Scientist: Which surface of the target does this binder cover?

Colleague: A patch of strands and surrounding loops on a B30.2/SPRY domain-containing protein from Streblomastix strix, where aromatic and aliphatic side chains mingle with charged ones. All the structures and binding effects we discuss come from computation, not measurement.

Scientist: The target sequence is: MSQLVPANSSVLKDVLIEGNIFTHTKENQNFAPIVFDPAISSGIYKVEIHPIEALLGIGIGYESNCFEQNEEACARGFDRIVYYDNSGLMRHIGPYVAGNARFDSLKRVAMEVNMDVNPRTLTFFVNDVEQKNYVTWLPPSIKFYAYFYNKGAQFKVFNFEKLAEPTAKHGVSTKKYKFGEDWKN

The starting design, a 66-residue helical minibinder, is: MVREAYEEFKESGDEEAAKEFVELYAEAIESGEEEVSDDELETTFESLLINDRIFNRPEYRRYLRR

Backbone model:
Amino acid sequence: MSQLVPANSSVLKDVLIEGNIFTHTKENQNFAPIVFDPAISSGIYKVEIHPIEALLGIGIGYESNCFEQNEEACARGFDRIVYYDNSGLMRHIGPYVAGNARFDSLKRVAMEVNMDVNPRTLTFFVNDVEQKNYVTWLPPSIKFYAYFYNKGAQFKVFNFEKLAEPTAKHGVSTKKYKFGEDWKN
Amino acid sequence: MVREAYEEFKESGDEEAAKEFVELYAEAIESGEEEVSDDELETTFESLLINDRIFNRPEYRRYLRR
């Protein structure tokens, strides 16, 4: 059974970890992107997060993705990550993409990666509702990350599991965006 | 003006539209306009200021006072 653990980095100097609850302990205006091990290169995995207070964003990046204290999630370039923030914006190379739900402490959020399909996919959920915009052609190995910025911000990783089959539907109302490509319409 | 710029930014997602929205929202704050009480606009404004390097300038930090 897989378990997500925060990757060791100087970011953790600004984070209190109590089991699966992560609290930003530094003063305001301090970036704290937490990358999670293990890297995922096969299988179908879904992580569920409760943004208890002021969770700024979630996403994935390359297996080599790492940060130092007070670095933005995009510090190494947006081209190395998929970014989905609490305002409902998604980004990779190029413009912001709207259409996914905003999230706050009243919402649960989830990320589902399917590394067993070609092309590999990342799908977001808010309160178990599959979001409009999803990402295809993920790198062969990725890591999840979560990101906050202000003192007292807090999130809980309340589930991380390997699935026997995907829960993402990718129906006619959804739109796919290719990792590695400029998302310009 | 602010709402229109916001909707144009949501449609295009490009940095010029983001800049126009951010500048108009900041101007609305300075003049005390009611549009700045809209949570959706405020959340987007703050997200852009935090996460887009185009706005990594001292004059914008005052809007993030927390």

The first step is F9Y, in the binder's first helix, where F9 rests against target L89 and Y96. How would the affinity compare?

Colleague: It is predicted to be far lower, and the variant finds no reliable placement on the target. Tyrosine adds only a hydroxyl, so this greasy contact may lack room or a partner for a polar group. The starting design remains our working design.

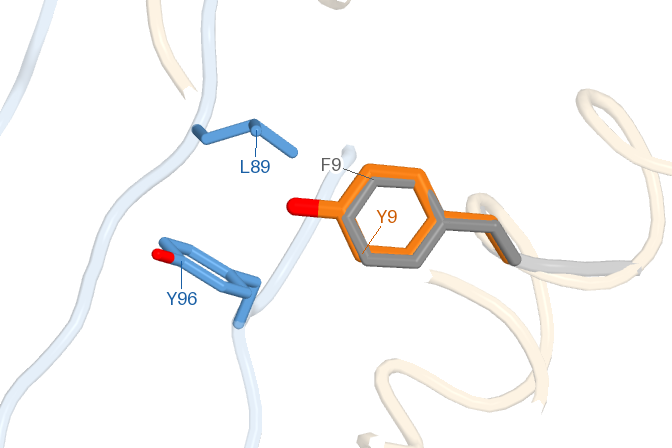
F9Y overlaid on the earlier pose beside target L89 and Y96, with the old side chain gray, the new one orange and target residues blue. Here and below, any dashes link polar atoms that lie close in one sampled model; some don't hold up in repeat predictions, and the text doesn't count them.

Scientist: Take G13I/D14Y/R61V. In the binder's first loop, G13 hydrogen-bonds backbone to backbone with target Y96, and D14 grazes P95. R61, in helix 4, brushes target Q29 and Y149. Is binding predicted to drop?

Colleague: Yes, steeply, with no dependable pose. Glycine allows close approach and backbone angles that isoleucine resists, which makes G13I a suspect, though the other changes could contribute.

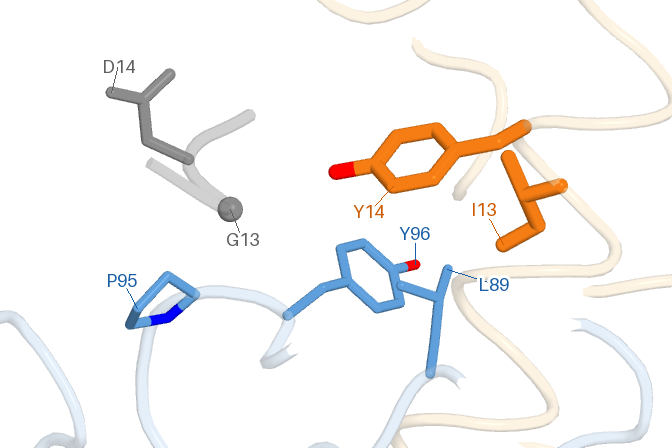
G13I and D14Y overlaid on the earlier pose, near target L89, P95 and Y96.

Scientist: With R53P, would you call it a stronger or weaker binder? R53, in the loop after helix 3, forms a salt bridge with target E72.

Colleague: Stronger, by prediction, so R53P enters the working design. The proline lies against target C74, and binder N56 picks up a hydrogen bond to E72. The ring probably stiffens the loop and adds nonpolar contact, while E72 still has a polar partner.

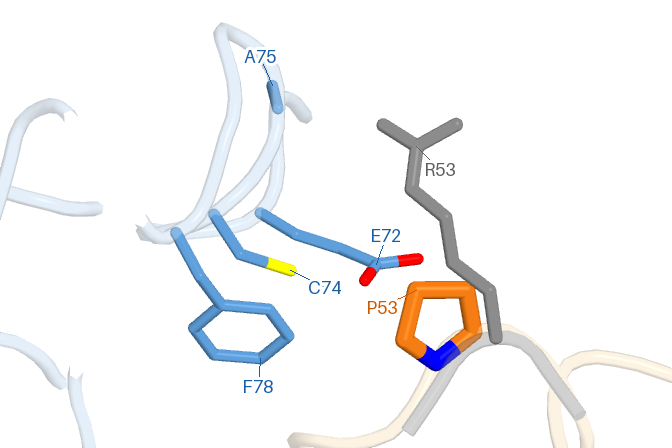
R53P with target E72, C74, A75 and F78.

Scientist: Does T44Q hurt binding? T44, in helix 3, only skims target S87 and L89.

Colleague: Yes, badly in the prediction, and the complex has no well-defined arrangement. Such light contacts don't explain that, though a longer side chain might not fit between the helix and the target.

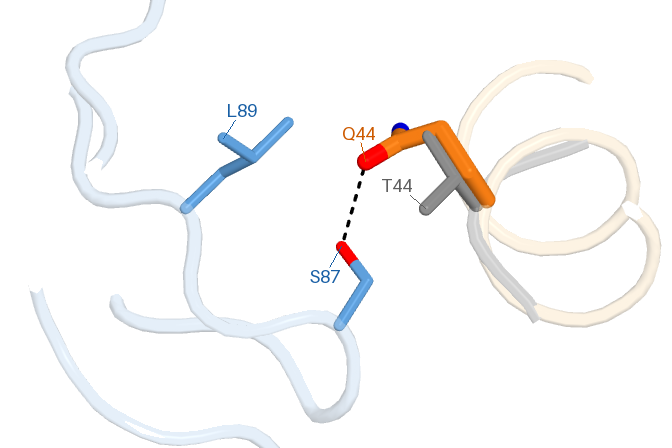
T44Q beside target S87 and L89.

Scientist: Consider D39E/E40L/D52Y. In helix 3, D39 grazes target R102 and E40 lies against it. Loop residue D52 forms a salt bridge with target R91, and both hydrogen-bonds to Y96 and leans on it. Does this raise, lower or preserve binding?

Colleague: It lowers predicted binding greatly, leaving no trustworthy pose. Removing acids beside target arginines plausibly costs electrostatic attraction, but this step can't apportion the blame.

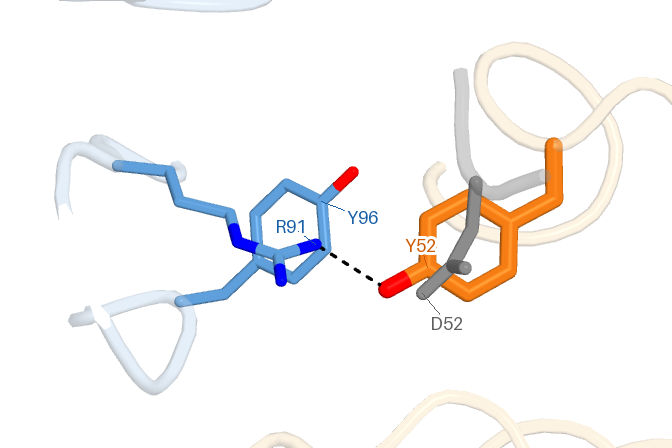
D52Y beside target R91 and Y96.

Scientist: In the model, does F9L/T44V/N56D tighten or loosen the complex? F9 sits on target L89 and Y96, T44 skims S87 and L89, and loop residue N56 hydrogen-bonds to E72.

Colleague: The modelled complex loosens sharply and has no settled placement. Leucine lacks the flat ring, valine lacks the hydroxyl, and aspartate puts a negative charge by target E72. Any of these could matter.

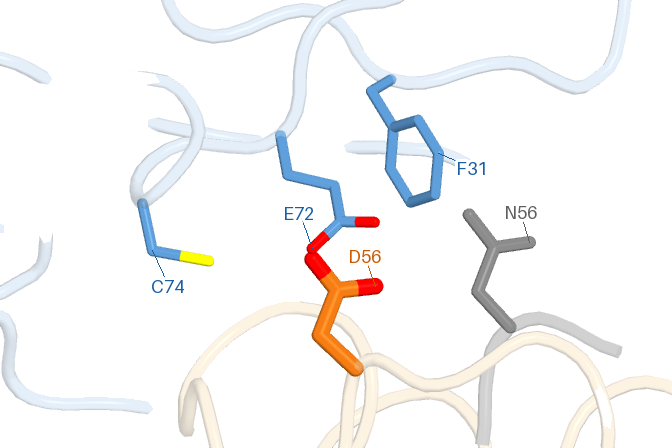
N56D overlaid on the earlier pose, near target F31, E72 and C74.

Scientist: Imagine the working design with only E15D. E15, in helix 2, makes a salt bridge with target R91. How does affinity compare?

Colleague: The predicted affinity is lower, so E15 stays. Aspartate still forms the salt bridge, and the contacts therefore don't explain the loss. Its shorter reach or lower helix propensity might.

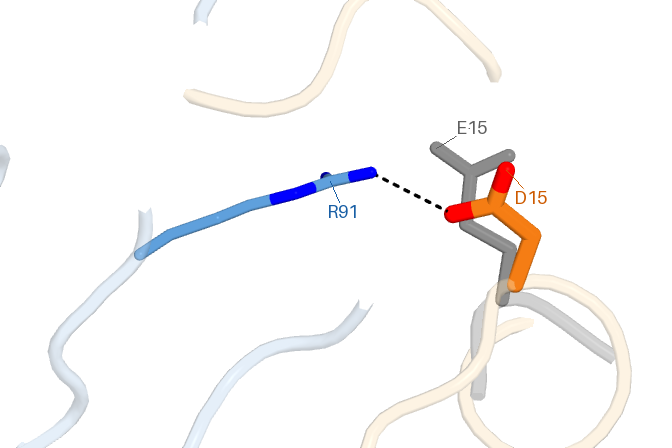
E15D beside target R91.

Scientist: Assume V2A, near the start of helix 1, where the valine has no lasting contact with the target. Is binding expected to fall?

Colleague: No, it is predicted to stay about level. Alanine makes no steady contact either, although binder E15 now also nestles against target R91. Position 2 seems peripheral, and the change isn't carried forward.

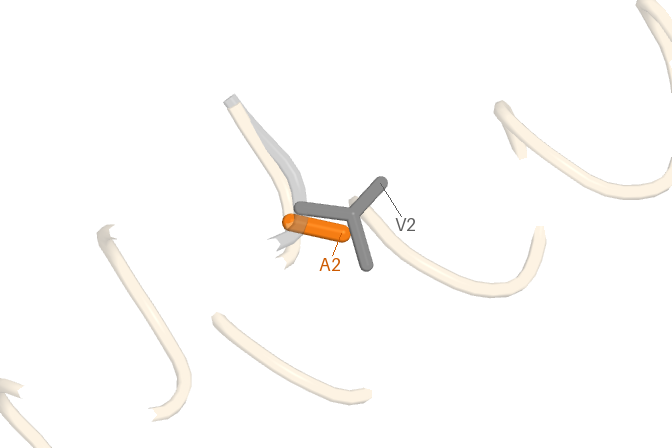
V2A, with no target residue close enough to draw.

Scientist: Would L48M/D52E/R66S give a stronger or weaker binder? L48, in helix 3, presses on target Y96, and D52 engages R91 and Y96. The terminal R66 brushes target Q29 and K151.

Colleague: Much weaker in the prediction, with no convincing pose. D52E keeps the charge and L48M stays hydrophobic, so exact shape around target Y96 may matter. Neither change is separated from the other or from R66S, however.

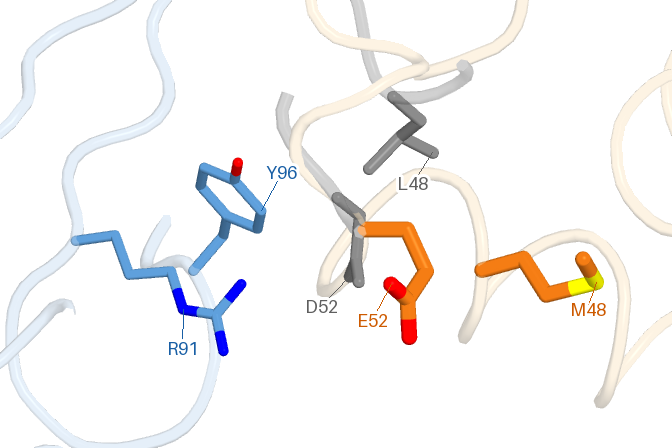
D52E and L48M beside target R91 and Y96.

Scientist: Does E40K hurt? That is the binder glutamate lying along target R102.

Colleague: Yes, predicted binding suffers heavily, and the binder's placement becomes uncertain. Lysine trades likely attraction to the arginine for repulsion. A preference for an acid here also fits the earlier step containing E40L.

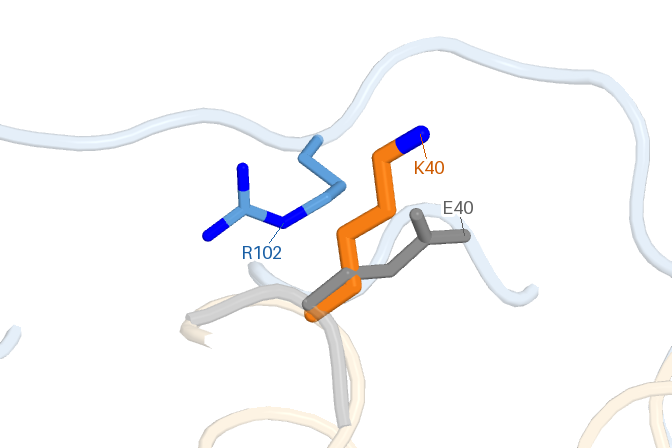
E40K beside target R102.

Scientist: What about E15F/I50V/R65E? E15 pairs with target R91, and I50, in helix 3, fits against F31, L56 and Y149. R65, in the binder's tail, makes a backbone hydrogen bond to target Q29. Is binding raised, lowered or preserved?

Colleague: Lowered a great deal, as computed, without a credible pose. The step removes a salt bridge, trims a hydrophobic side chain and reverses a charge in the tail. Their separate costs are unknown.

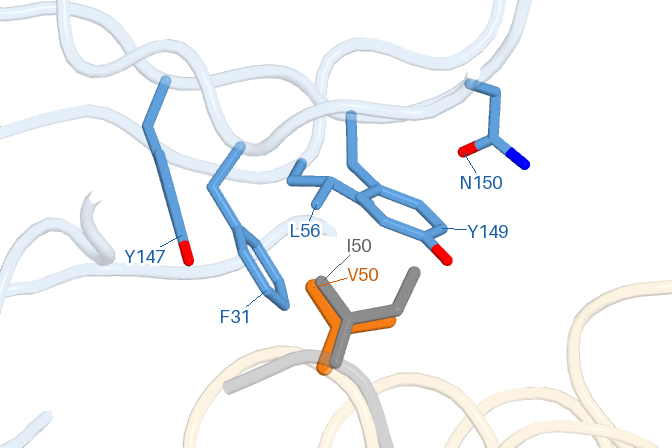
I50V among target F31, L56, Y147, Y149 and N150.

Scientist: Does L48F tighten or loosen the modelled complex? The leucine rests on target Y96.

Colleague: It loosens the modelled complex drastically, and no reliable pose emerges. An aromatic ring can stack on tyrosine, but only with suitable space and orientation. I infer that this spot suits leucine's branched shape, which would also fit the step containing L48M.

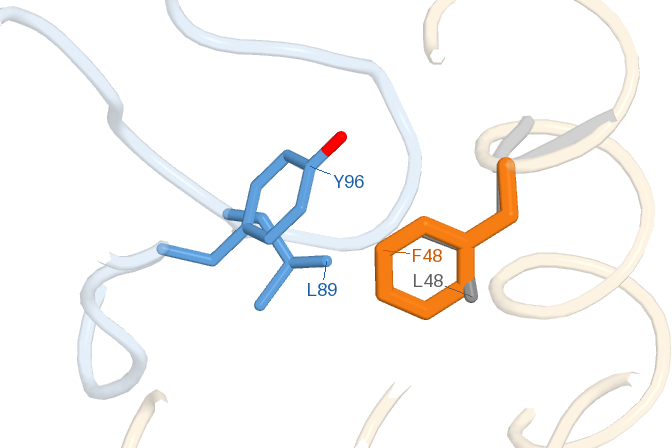
L48F beside target L89 and Y96.

Scientist: Picture N51L alone, in helix 3. In the working design, the asparagine sits against target L56 and Y83. What happens to affinity?

Colleague: It is predicted to be higher, and N51L joins R53P in the working design. Leucine keeps those contacts and also touches target D85 and Y147. That surface is largely nonpolar, so leucine probably covers it without the cost of taking an amide out of water.

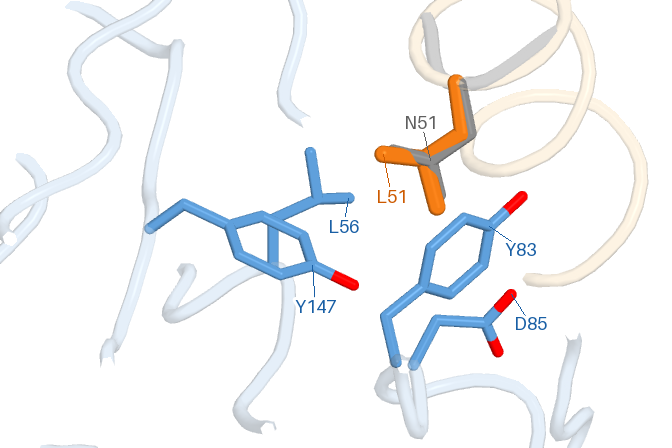
N51L among target L56, Y83, D85 and Y147.

Scientist: Suppose we introduce K19E in helix 2, where the lysine has no persistent target contact. Is binding predicted to drop?

Colleague: No, the prediction is roughly unchanged. Glutamate finds no steady partner on the target either, so the charge here seems to matter little. The working design keeps K19.

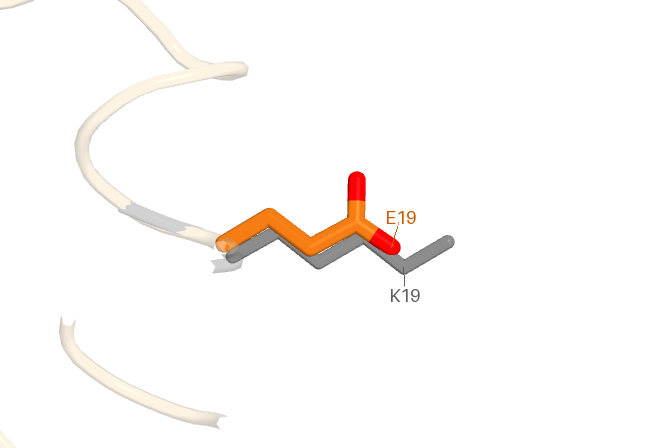
K19E, with no target residue near enough to show.

Scientist: A26I is also in helix 2, and A26 has no regular contact with the target. Stronger or weaker?

Colleague: Weaker, the model predicts, so we keep alanine. Isoleucine makes no steady target contact, and binder D39 even gains a salt bridge with target R102. The contacts don't account for the loss, though the extra bulk may disturb how the binder's own helices fit together.

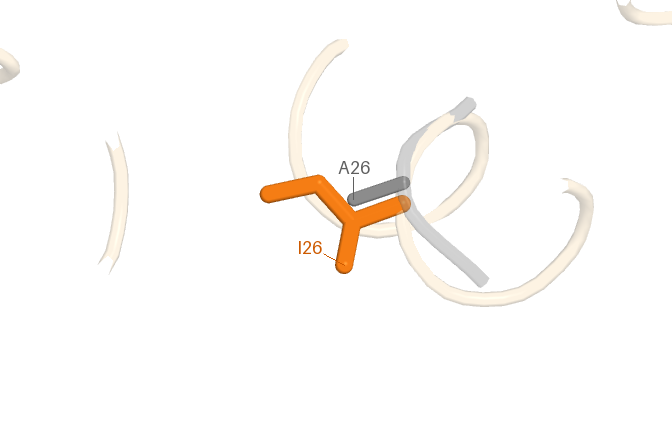
A26I, with no target residue within drawing range.

Scientist: Does F9M/R65N/R66Q hurt binding? F9 lies on target L89 and Y96, R65's backbone bonds to Q29, and R66 grazes Q29 and K151.

Colleague: Yes, severely in the prediction, with no stable placement. Every replacement of F9 has accompanied a large predicted loss, suggesting that its plain aromatic ring fits closely. Here, though, the tail also loses positive charge, which could contribute.

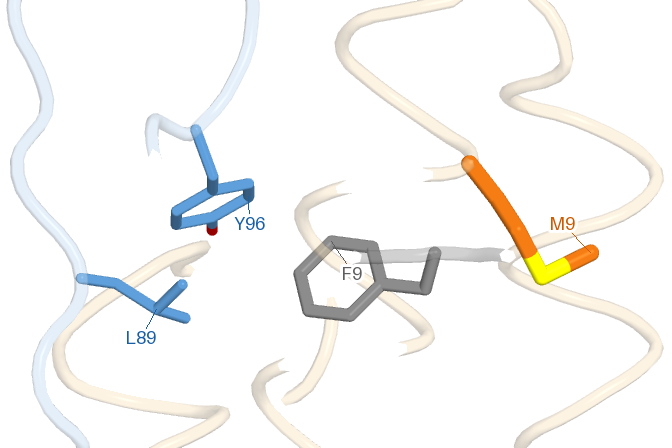
F9M overlaid on the earlier pose, beside target L89 and Y96.

Scientist: Take K10L/D39E/S47N. K10, in helix 1, touches target A98. In helix 3, D39 grazes target R102 and S47 hydrogen-bonds to N86. Does this raise, lower or preserve binding?

Colleague: It raises predicted binding, and all three changes are kept. L10 still rests on A98, E39 still only grazes R102, and N47 hydrogen-bonds to both D85 and N86. Binder T44 and the backbone of E40 gain hydrogen bonds to target R102. Binder T43 shifts from target N86 and S87 to D104, while E15 loses its salt bridge with R91.

Asparagine's amide can both donate and accept hydrogen bonds, and leucine suits a small nonpolar neighbour. Helix 3 may settle better as a result, but no single change can take the credit.

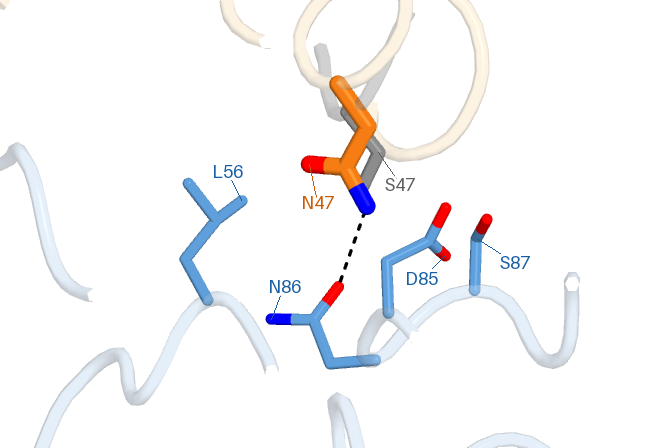
S47N with target L56, D85, N86 and S87.

Scientist: Where does that leave the design?

Colleague: The best overall carries K10L/D39E/S47N/N51L/R53P. It is predicted to bind far better than the start, with a confidently modelled interface.

Its sequence is: MVREAYEEFLESGDEEAAKEFVELYAEAIESGEEEVSDEELETTFENLLILDPIFNRPEYRRYLRR

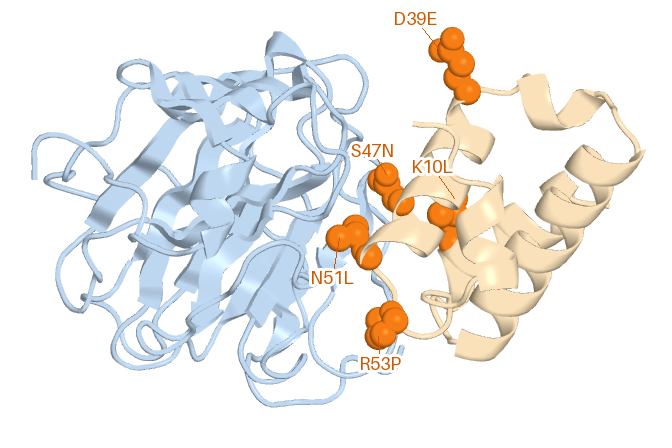
The whole final complex, with the target pale blue, the binder pale orange and side chains that differ from the start as orange spheres.

Scientist: So what does this target want from a binder?

Colleague: The predictions favor a close fit around target Y96. Binder F9 and L48 supply hydrophobic contact, G13 pairs with its backbone, and D52 bonds to it while reaching R91. They also favor nonpolar side chains further along: I50 on target F31 and Y149, L51 on L56 and Y83, and P53 on C74 and F78. Binder L10 rests on target A98.

Polar partners complete the modelled interface. Binder E40, T44 and Y6 gather at target R102, N47 meets D85 and N86, and N56 meets E72. Binder R61 bonds to target Y149, and R66's backbone to Q29. The evidence is firmest where single changes were compared, at 9, 40, 44, 48, 51 and 53.

The predictions argue against a hydroxyl on the ring at 9, glutamine at 44, phenylalanine at 48, a positive charge at 40, a shorter acid at 15 and isoleucine at 26. Positions 2 and 19 appear tolerant of the changes tried. Overall, they favor keeping the snug fit at target Y96 and an acid by R102, while covering the nonpolar surface near L56 and C74 with side chains such as leucine and proline.